# Tuning an antibody against an Asgard SCP2 domain

The target is an SCP2 domain-containing protein from the Asgard archaea. The binding site combines its N-terminal tip, the helix that follows, and a second helical stretch further along the chain.

Target sequence: MIASKLYNFLEGYFPNNPGLMNFLKPGAMWEYIIKSPNLDGEQSQTVLTFHLLKQSDDSLEMVEGPAPAKPDLILYFTEKAILNIITGSPPAEQYYDLYRKIMTHPTEDMDIDYKINKSRLKLWRKGYRLWSKIYKFSHIRR

Starting antibody Fv: VH: DVQLQESGPGLVKPSQSLSLTCTVTGYSITSGHGLNWIRQFPGNELEWMGYISDSGSTYYNPSLKSRISITRDTSKNQFFLQLNPVTTEDTATYYCARAISGSAILAYWGQGTLVTVSA VL: DIKMTQSPSLMSASPGEKVTMTCSASSSIFAAYWYQQKPRSSPKPWIYLTSNLASGVPARFSGSGSGTSYSLTISSMEAEDAATYYCQQIFSSPETFGAGTKLEIK

A model of the two together, with the target as the first chain:
Amino acid sequence: MIASKLYNFLEGYFPNNPGLMNFLKPGAMWEYIIKSPNLDGEQSQTVLTFHLLKQSDDSLEMVEGPAPAKPDLILYFTEKAILNIITGSPPAEQYYDLYRKIMTHPTEDMDIDYKINKSRLKLWRKGYRLWSKIYKFSHIRR
Amino acid sequence: DVQLQESGPGLVKPSQSLSLTCTVTGYSITSGHGLNWIRQFPGNELEWMGYISDSGSTYYNPSLKSRISITRDTSKNQFFLQLNPVTTEDTATYYCARAISGSAILAYWGQGTLVTVSA
Amino acid sequence: DIKMTQSPSLMSASPGEKVTMTCSASSSIFAAYWYQQKPRSSPKPWIYLTSNLASGVPARFSGSGSGTSYSLTISSMEAEDAATYYCQQIFSSPETFGAGTKLEIK
Repeated sequence: MIASKLYNFLEGYFPNNPGLMNFLKPGAMWEYIIKSPNLDGEQSQTVLTFHLLKQSDDSLEMVEGPAPAKPDLILYFTEKAILNIITGSPPAEQYYDLYRKIMTHPTEDMDIDYKINKSRLKLWRKGYRLWSKIYKFSHIRR
Repeated sequence: DVQLQESGPGLVKPSQSLSLTCTVTGYSITSGHGLNWIRQFPGNELEWMGYISDSGSTYYNPSLKSRISITRDTSKNQFFLQLNPVTTEDTATYYCARAISGSAILAYWGQGTLVTVSA
Repeated sequence: DIKMTQSPSLMSASPGEKVTMTCSASSSIFAAYWYQQKPRSSPKPWIYLTSNLASGVPARFSGSGSGTSYSLTISSMEAEDAATYYCQQIFSSPETFGAGTKLEIK
């Protein structure tokens, strides 16, 4: 999918779903890296980079390009994985159910990964302990 | 109201250049949405020709890549298509079309302009 | 290039009949898009992401499918549904359309 078309497609979901960052303090920031599938003999390529910033308790900003400062999380999706999750505009609970399903049962074209990009203490001060418990983020083992 | 309108010569001779303009009203062409050029042949088959993003990046159908150029003039709120050289097989109705956010479906189409390539 | 093959190329239906037309992709795609076109008019958005109706599309229309096999269904044919329907994929470059299914009313 053409990168700018993919961005516009995702822009129809993320700004309208601030619930994805429920329990996090304003200033929480995630970087997303959308990858092509990892096929035989061909390495996965970055298709699109964007970031989300929680501006207030009910406001989530989406911006194309890498995060302007160190993000809290870096999230990696194959194109098919992120499209599969957001199609139907799921509320946060369903979003994270689909996320976990793909993360625990990946395929070559349906894969998700993440990097925790700040210390545990810094993240806990931003509300990630409750967020991770509610959405079962840290229970995923690969 | 967002409106797209194609314009240009309806008749072009083989081996010459085809030039079309898409005039956009009701929306700034730099504000987050790119433009597609699509043509429909006399047999009603549709072909995606290419796309220009809101930042000006271009993407072309490989079948046309040596002959096609898509450009824009942001001060006139217009997009342009050039196809050079043309043959009689380039006879078609030419459309400009824009998607909407969240679905990527082409929600806005111009009325189309017929271009006949004939000696 | 992903080839989109529509079947049948031409069909007729009486008012009230159920209509189903198909679109096959030469390799797996994420979703199918559908457009309706009437004579002397531009294509209109009809179905996006396989099963979602575009704005203003009557509820008698539905879409389904996955992988390489997709369909558009009209639960009860009406005269205004006579048109040509095109499927499209946008997930592999170049973006491609099917050749269309022309639906006529009996």

Numbering runs sequentially along each chain, without an antibody scheme. Binder residues are marked heavy or light, and unmarked residues belong to the target. Every structure and outcome here comes from computational prediction, not measurement. Each mutant is built on and compared with the baseline, the best design so far.

## Mutant 1

Problem: What happens to predicted affinity with heavy Y51K + heavy G102T?

Solution: It falls sharply, and no reliable pose emerges. In the baseline, heavy Y51 in CDR-H2 packs against I2 and K5 and hydrogen-bonds to S4, while heavy G102 in CDR-H3 makes a backbone hydrogen bond with N8. Lysine may be repelled by K5, and threonine may strain the loop. Either could be responsible.

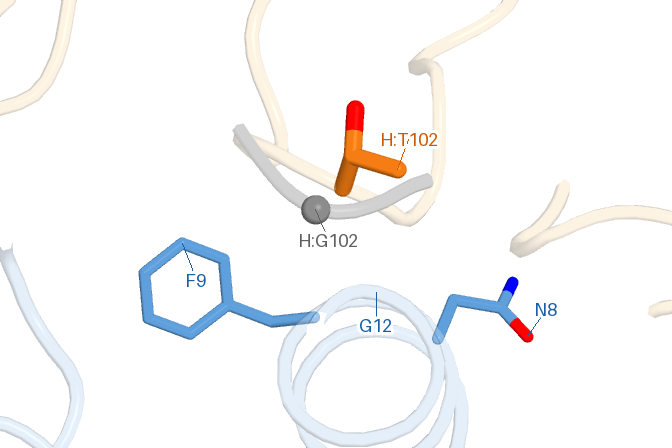
Heavy G102T near N8, F9 and G12, laid onto the baseline pose, with old side chains gray, new ones orange and target residues blue. Here and below, any dashes link polar atoms that lie close in one sampled model; only those that persist from model to model count as bonds in the text.

## Mutant 2

Problem: Is heavy A104L + light S93T predicted to bind better than the baseline?

Solution: Yes, and both changes carry forward. In CDR-H3, heavy A104 only grazes M1 and F9, whereas leucine packs against K5, N8 and F9, plausibly filling spare room. Light T93 in CDR-L3 adds a faint touch on I2. Elsewhere, heavy S101 gains a hydrogen bond to E11, and light F30 reaches T87.

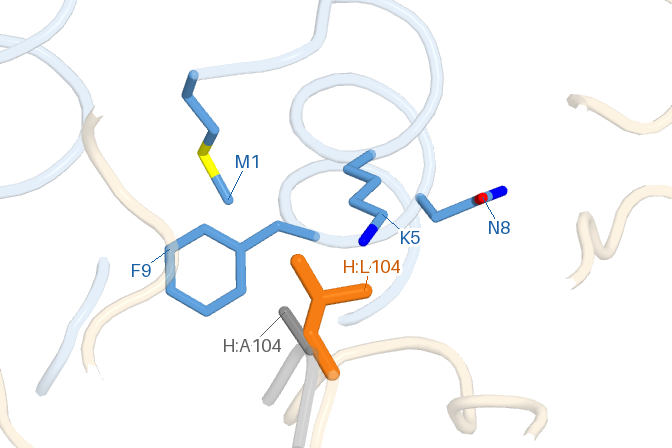
Heavy A104L beside M1, K5, N8 and F9.

## Mutant 3

Problem: Consider light F30Y + light F91I. Does it raise, lower or preserve predicted binding?

Solution: It lowers it. Light position 30 in CDR-L1 keeps L83 but trades N84 and T87 for M1 and K80. In CDR-L3, light I91 retains the backbone hydrogen bond with M1 but loses the ring's packing on M1 and L83. The heavy chain also loses hydrogen bonds to S4, N8 and E11, suggesting the whole binder shifts.

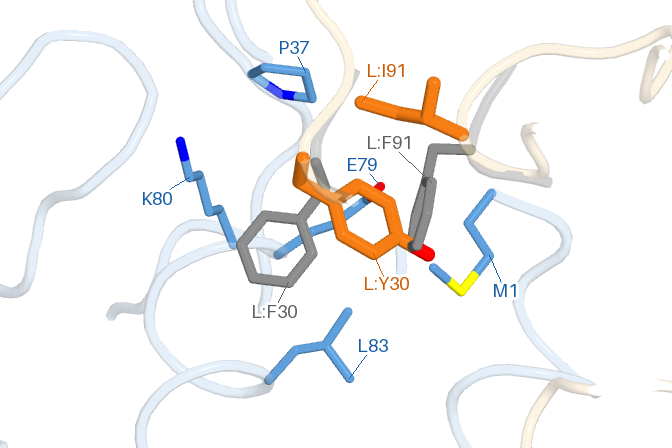
Light F30Y + light F91I near M1, E79, K80 and L83, with the baseline laid onto the mutant's pose.

## Mutant 4

Problem: Does heavy G32R + light L49F sacrifice predicted binding strength?

Solution: Yes, it does. Heavy G32 in CDR-H1 hydrogen-bonds to N8 through its backbone, but arginine finds no stable contact. Light F49 in CDR-L2 keeps leucine's packing on F9 and adds T87, so losing the glycine seems the likelier cost.

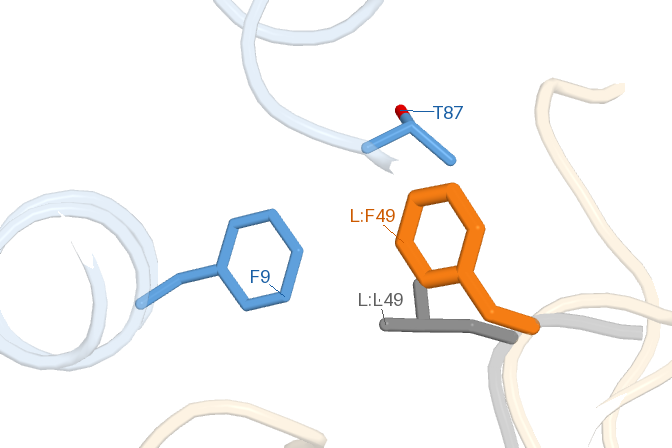
Light L49F beside F9 and T87.

## Mutant 5

Problem: Does heavy G32R + heavy N36A + light F91V undermine what the baseline does well?

Solution: Yes, predicted binding weakens. This time heavy R32 swaps the N8 bond for a salt bridge with E11. However, alanine removes the hydrogen bond from heavy N36 in CDR-H1 to K5, and light V91 keeps only its backbone bond with M1. Heavy W48 also slips off I2. The new charge pair apparently cannot cover these losses.

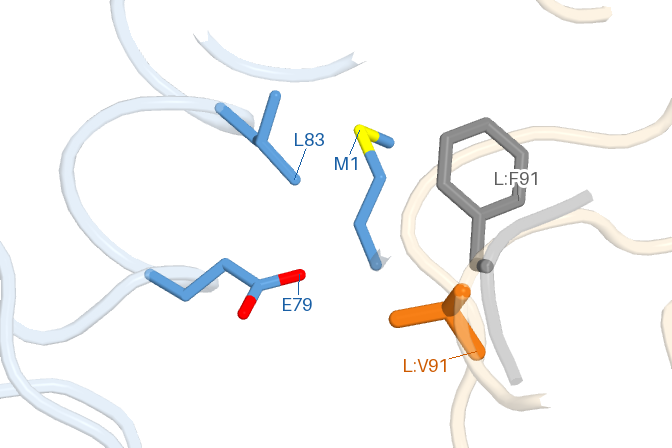
Light F91V near M1, E79 and L83.

## Mutant 6

Problem: Does heavy Y51W + light F30V make a better or worse binder?

Solution: A far worse one is predicted, with no dependable pose. Tryptophan is aromatic, but it lacks the hydroxyl that heavy Y51 can offer S4 and may crowd I2 and K5. Valine shrinks the light-chain side chain that covered L83, N84 and T87. The two effects cannot be separated.

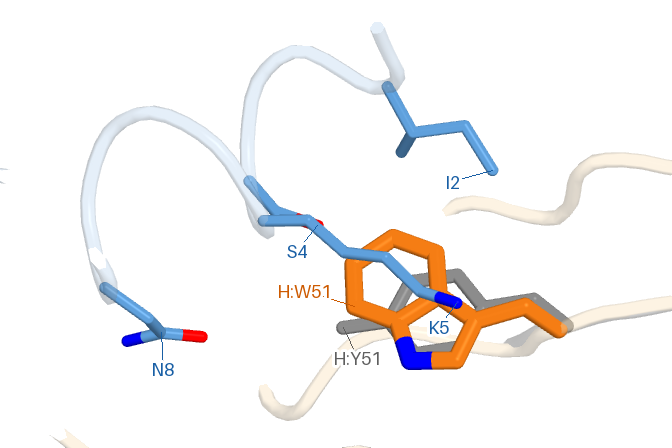
Heavy Y51W near I2, S4, K5 and N8, laid onto the baseline pose.

## Mutant 7

Problem: How does predicted affinity respond to heavy N36W + heavy L104Q?

Solution: It drops steeply, and the binder cannot be placed with confidence. Both positions meet K5 in the baseline, heavy N36 by a hydrogen bond and heavy L104 by packing. Tryptophan may be too bulky here, while glutamine makes a greasy contact polar. This mutant alone cannot say which matters.

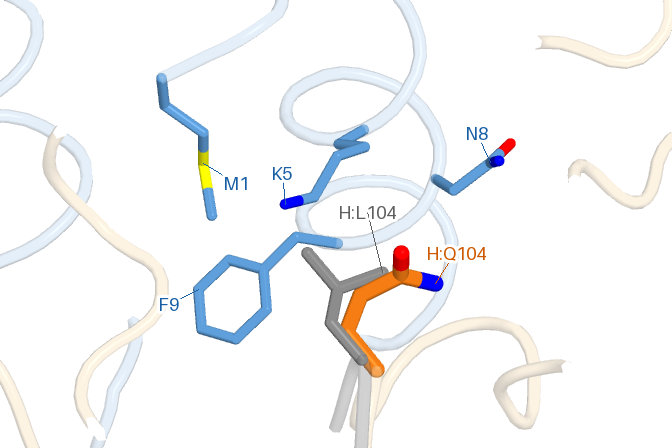
Heavy L104Q near M1, K5, N8 and F9.

## Mutant 8

Problem: Is heavy N36W + light T93L + light E95D expected to outperform the baseline?

Solution: No, it is predicted to be much poorer, again without a trustworthy pose. Light E95 in CDR-L3 forms a salt bridge with K5, and the shorter aspartate may not reach. Light T93 only brushes I2. Tryptophan at heavy 36 is shared with the previous mutant, making it a suspect.

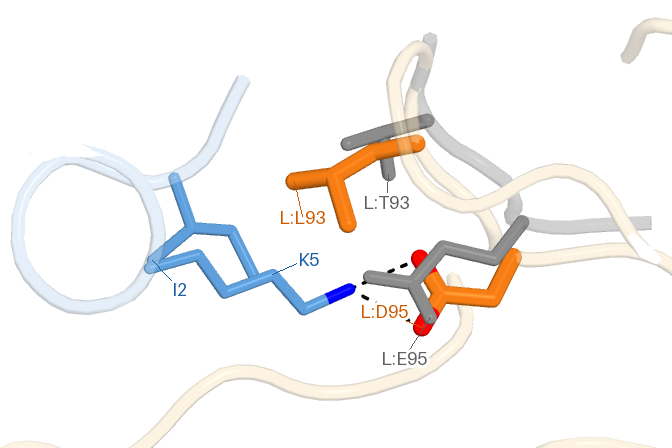
Light E95D + light T93L near I2 and K5.

## Mutant 9

Problem: Take heavy N36Y + light T93V. Is modelled binding raised, lowered or preserved?

Solution: It is greatly lowered, and the pose is uncertain. Valine closely matches threonine in shape, at a position that hardly meets the target. That points toward heavy 36, where a large ring probably does not fit the space asparagine uses to bond with K5.

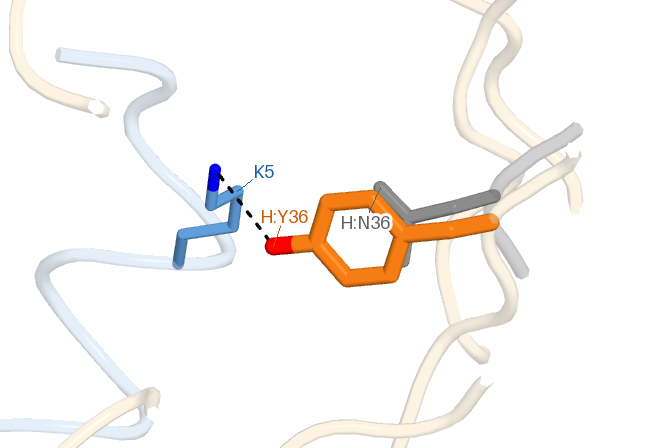
Heavy N36Y near K5.

## Mutant 10

Problem: Does heavy N36A + light L49Y + light F91L cost predicted binding strength?

Solution: Yes, strength declines. Light Y49 keeps F9 and adds packing and a hydrogen bond with T87. But heavy A36 again gives up K5, and light L91, though still bonded to the M1 backbone, packs against E79 and K80 instead of M1 and L83. Every mutant replacing light F91 has fared worse, though always alongside other changes.

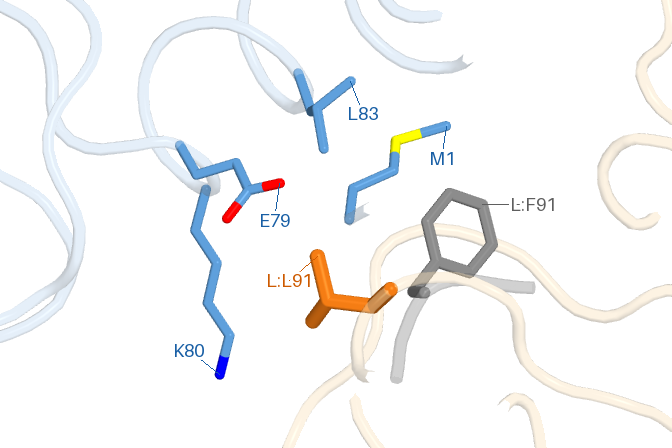
Light F91L near M1, E79, K80 and L83.

## Mutant 11

Problem: Does heavy A99E + light F30P + light N52K undercut the baseline's predicted binding?

Solution: No, it builds on it and becomes the baseline. Heavy A99 in CDR-H3 has no lasting contact, but glutamate packs against K5 and forms a salt bridge with it. Light P30 keeps only L83, and light K52 in CDR-L2 newly grazes S89. Heavy S101 loses its bond to E11. The extra acid beside K5 is the likeliest source of the gain.

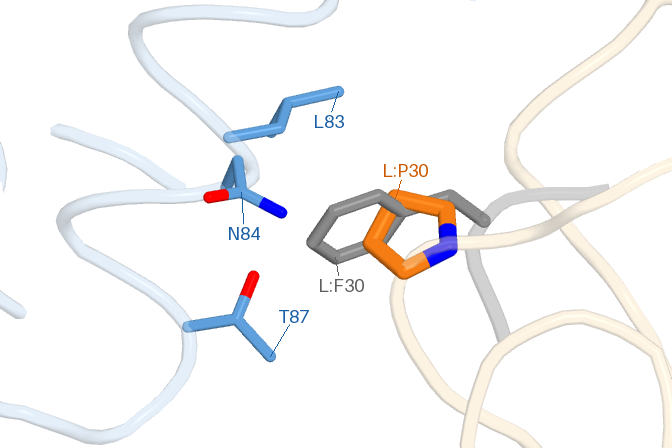
Light F30P near L83, N84 and T87.

## Mutant 12

Problem: Is the binder predicted to be better or worse with heavy S101K + heavy S103N?

Solution: Better, and both CDR-H3 changes are kept. Heavy S101 sits at the fringe of N8 and E11, while the longer lysine packs against both and forms a salt bridge with E11. Heavy N103 just skims F9, as serine did, so the lysine probably does most of the work.

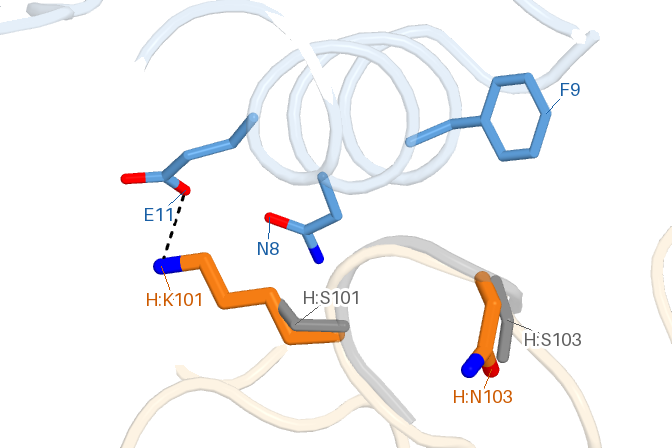
Heavy S101K + heavy S103N near N8, F9 and E11.

## Mutant 13

Problem: What does heavy H33T + heavy I100Q + light I90V do to predicted affinity?

Solution: It holds about steady, and the baseline stays. Heavy T33 in CDR-H1 gains a glancing contact with N8, heavy 100 in CDR-H3 remains out of contact, and light 90 in CDR-L3 lightly touches M1 either way. Heavy K101 and heavy G102 lose contacts with N8, and the interface does not explain why that costs so little.

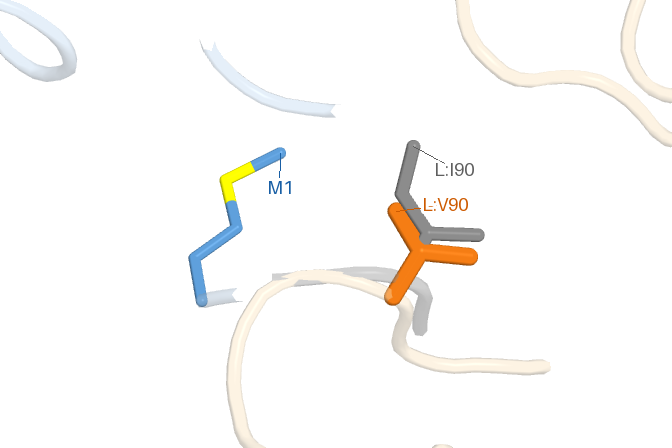
Light I90V beside M1.

## Mutant 14

Problem: Does heavy L35V + heavy S53D + heavy L104Q give a better predicted binder than the baseline?

Solution: Yes, and all three changes are kept. In CDR-H2, heavy S53 scarcely reaches S4, but aspartate packs against it and accepts a hydrogen bond, a plausible source of the gain. Heavy 35 in CDR-H1 has no consistent contact either way. Heavy Q104 keeps F9 and trades K5 for N8. Glutamine is evidently tolerated in this setting, which further implicates the tryptophan in mutant 7.

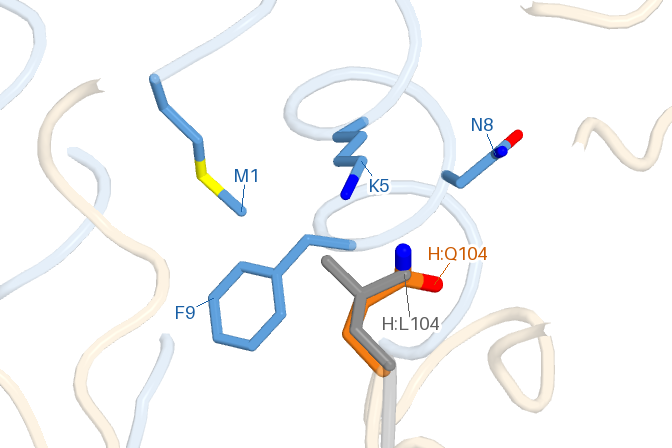
Heavy L104Q near M1, K5, N8 and F9.

## What this target wants

Mutant 14 is the best design overall, with a confidently modelled interface and far better predicted binding than the start.

Final sequence: VH: DVQLQESGPGLVKPSQSLSLTCTVTGYSITSGHGVNWIRQFPGNELEWMGYIDDSGSTYYNPSLKSRISITRDTSKNQFFLQLNPVTTEDTATYYCAREIKGNQILAYWGQGTLVTVSA VL: DIKMTQSPSLMSASPGEKVTMTCSASSSIPAAYWYQQKPRSSPKPWIYLTSKLASGVPARFSGSGSGTSYSLTISSMEAEDAATYYCQQIFSTPETFGAGTKLEIK

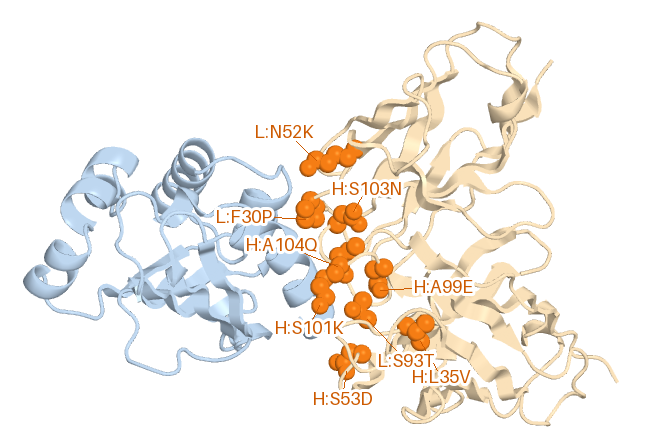
The whole final complex, with the target pale blue, the binder pale orange and side chains that differ from the start as orange spheres.

The predictions favor a compact polar and acidic cluster around K5, formed by heavy N36, heavy E99 and light E95. Along the same helix, they favor aspartate at heavy 53 for S4, lysine at heavy 101 for E11, and glycine at heavy 102 against the N8 backbone. Heavy 104 suits a medium-length side chain, leucine or glutamine, beside F9.

The greasy surfaces are best matched by rings, with heavy W48, Y51 and Y59 around I2, and light F91 over M1 and L83. Light L49 covers F9, and proline can serve at light 30 beside L83.

The predictions disfavor large aromatics or alanine at heavy 36, arginine at heavy 32, lysine or tryptophan at heavy 51, and aliphatic replacements for light F91. Since every mutant combines changes, each single-position preference remains an inference.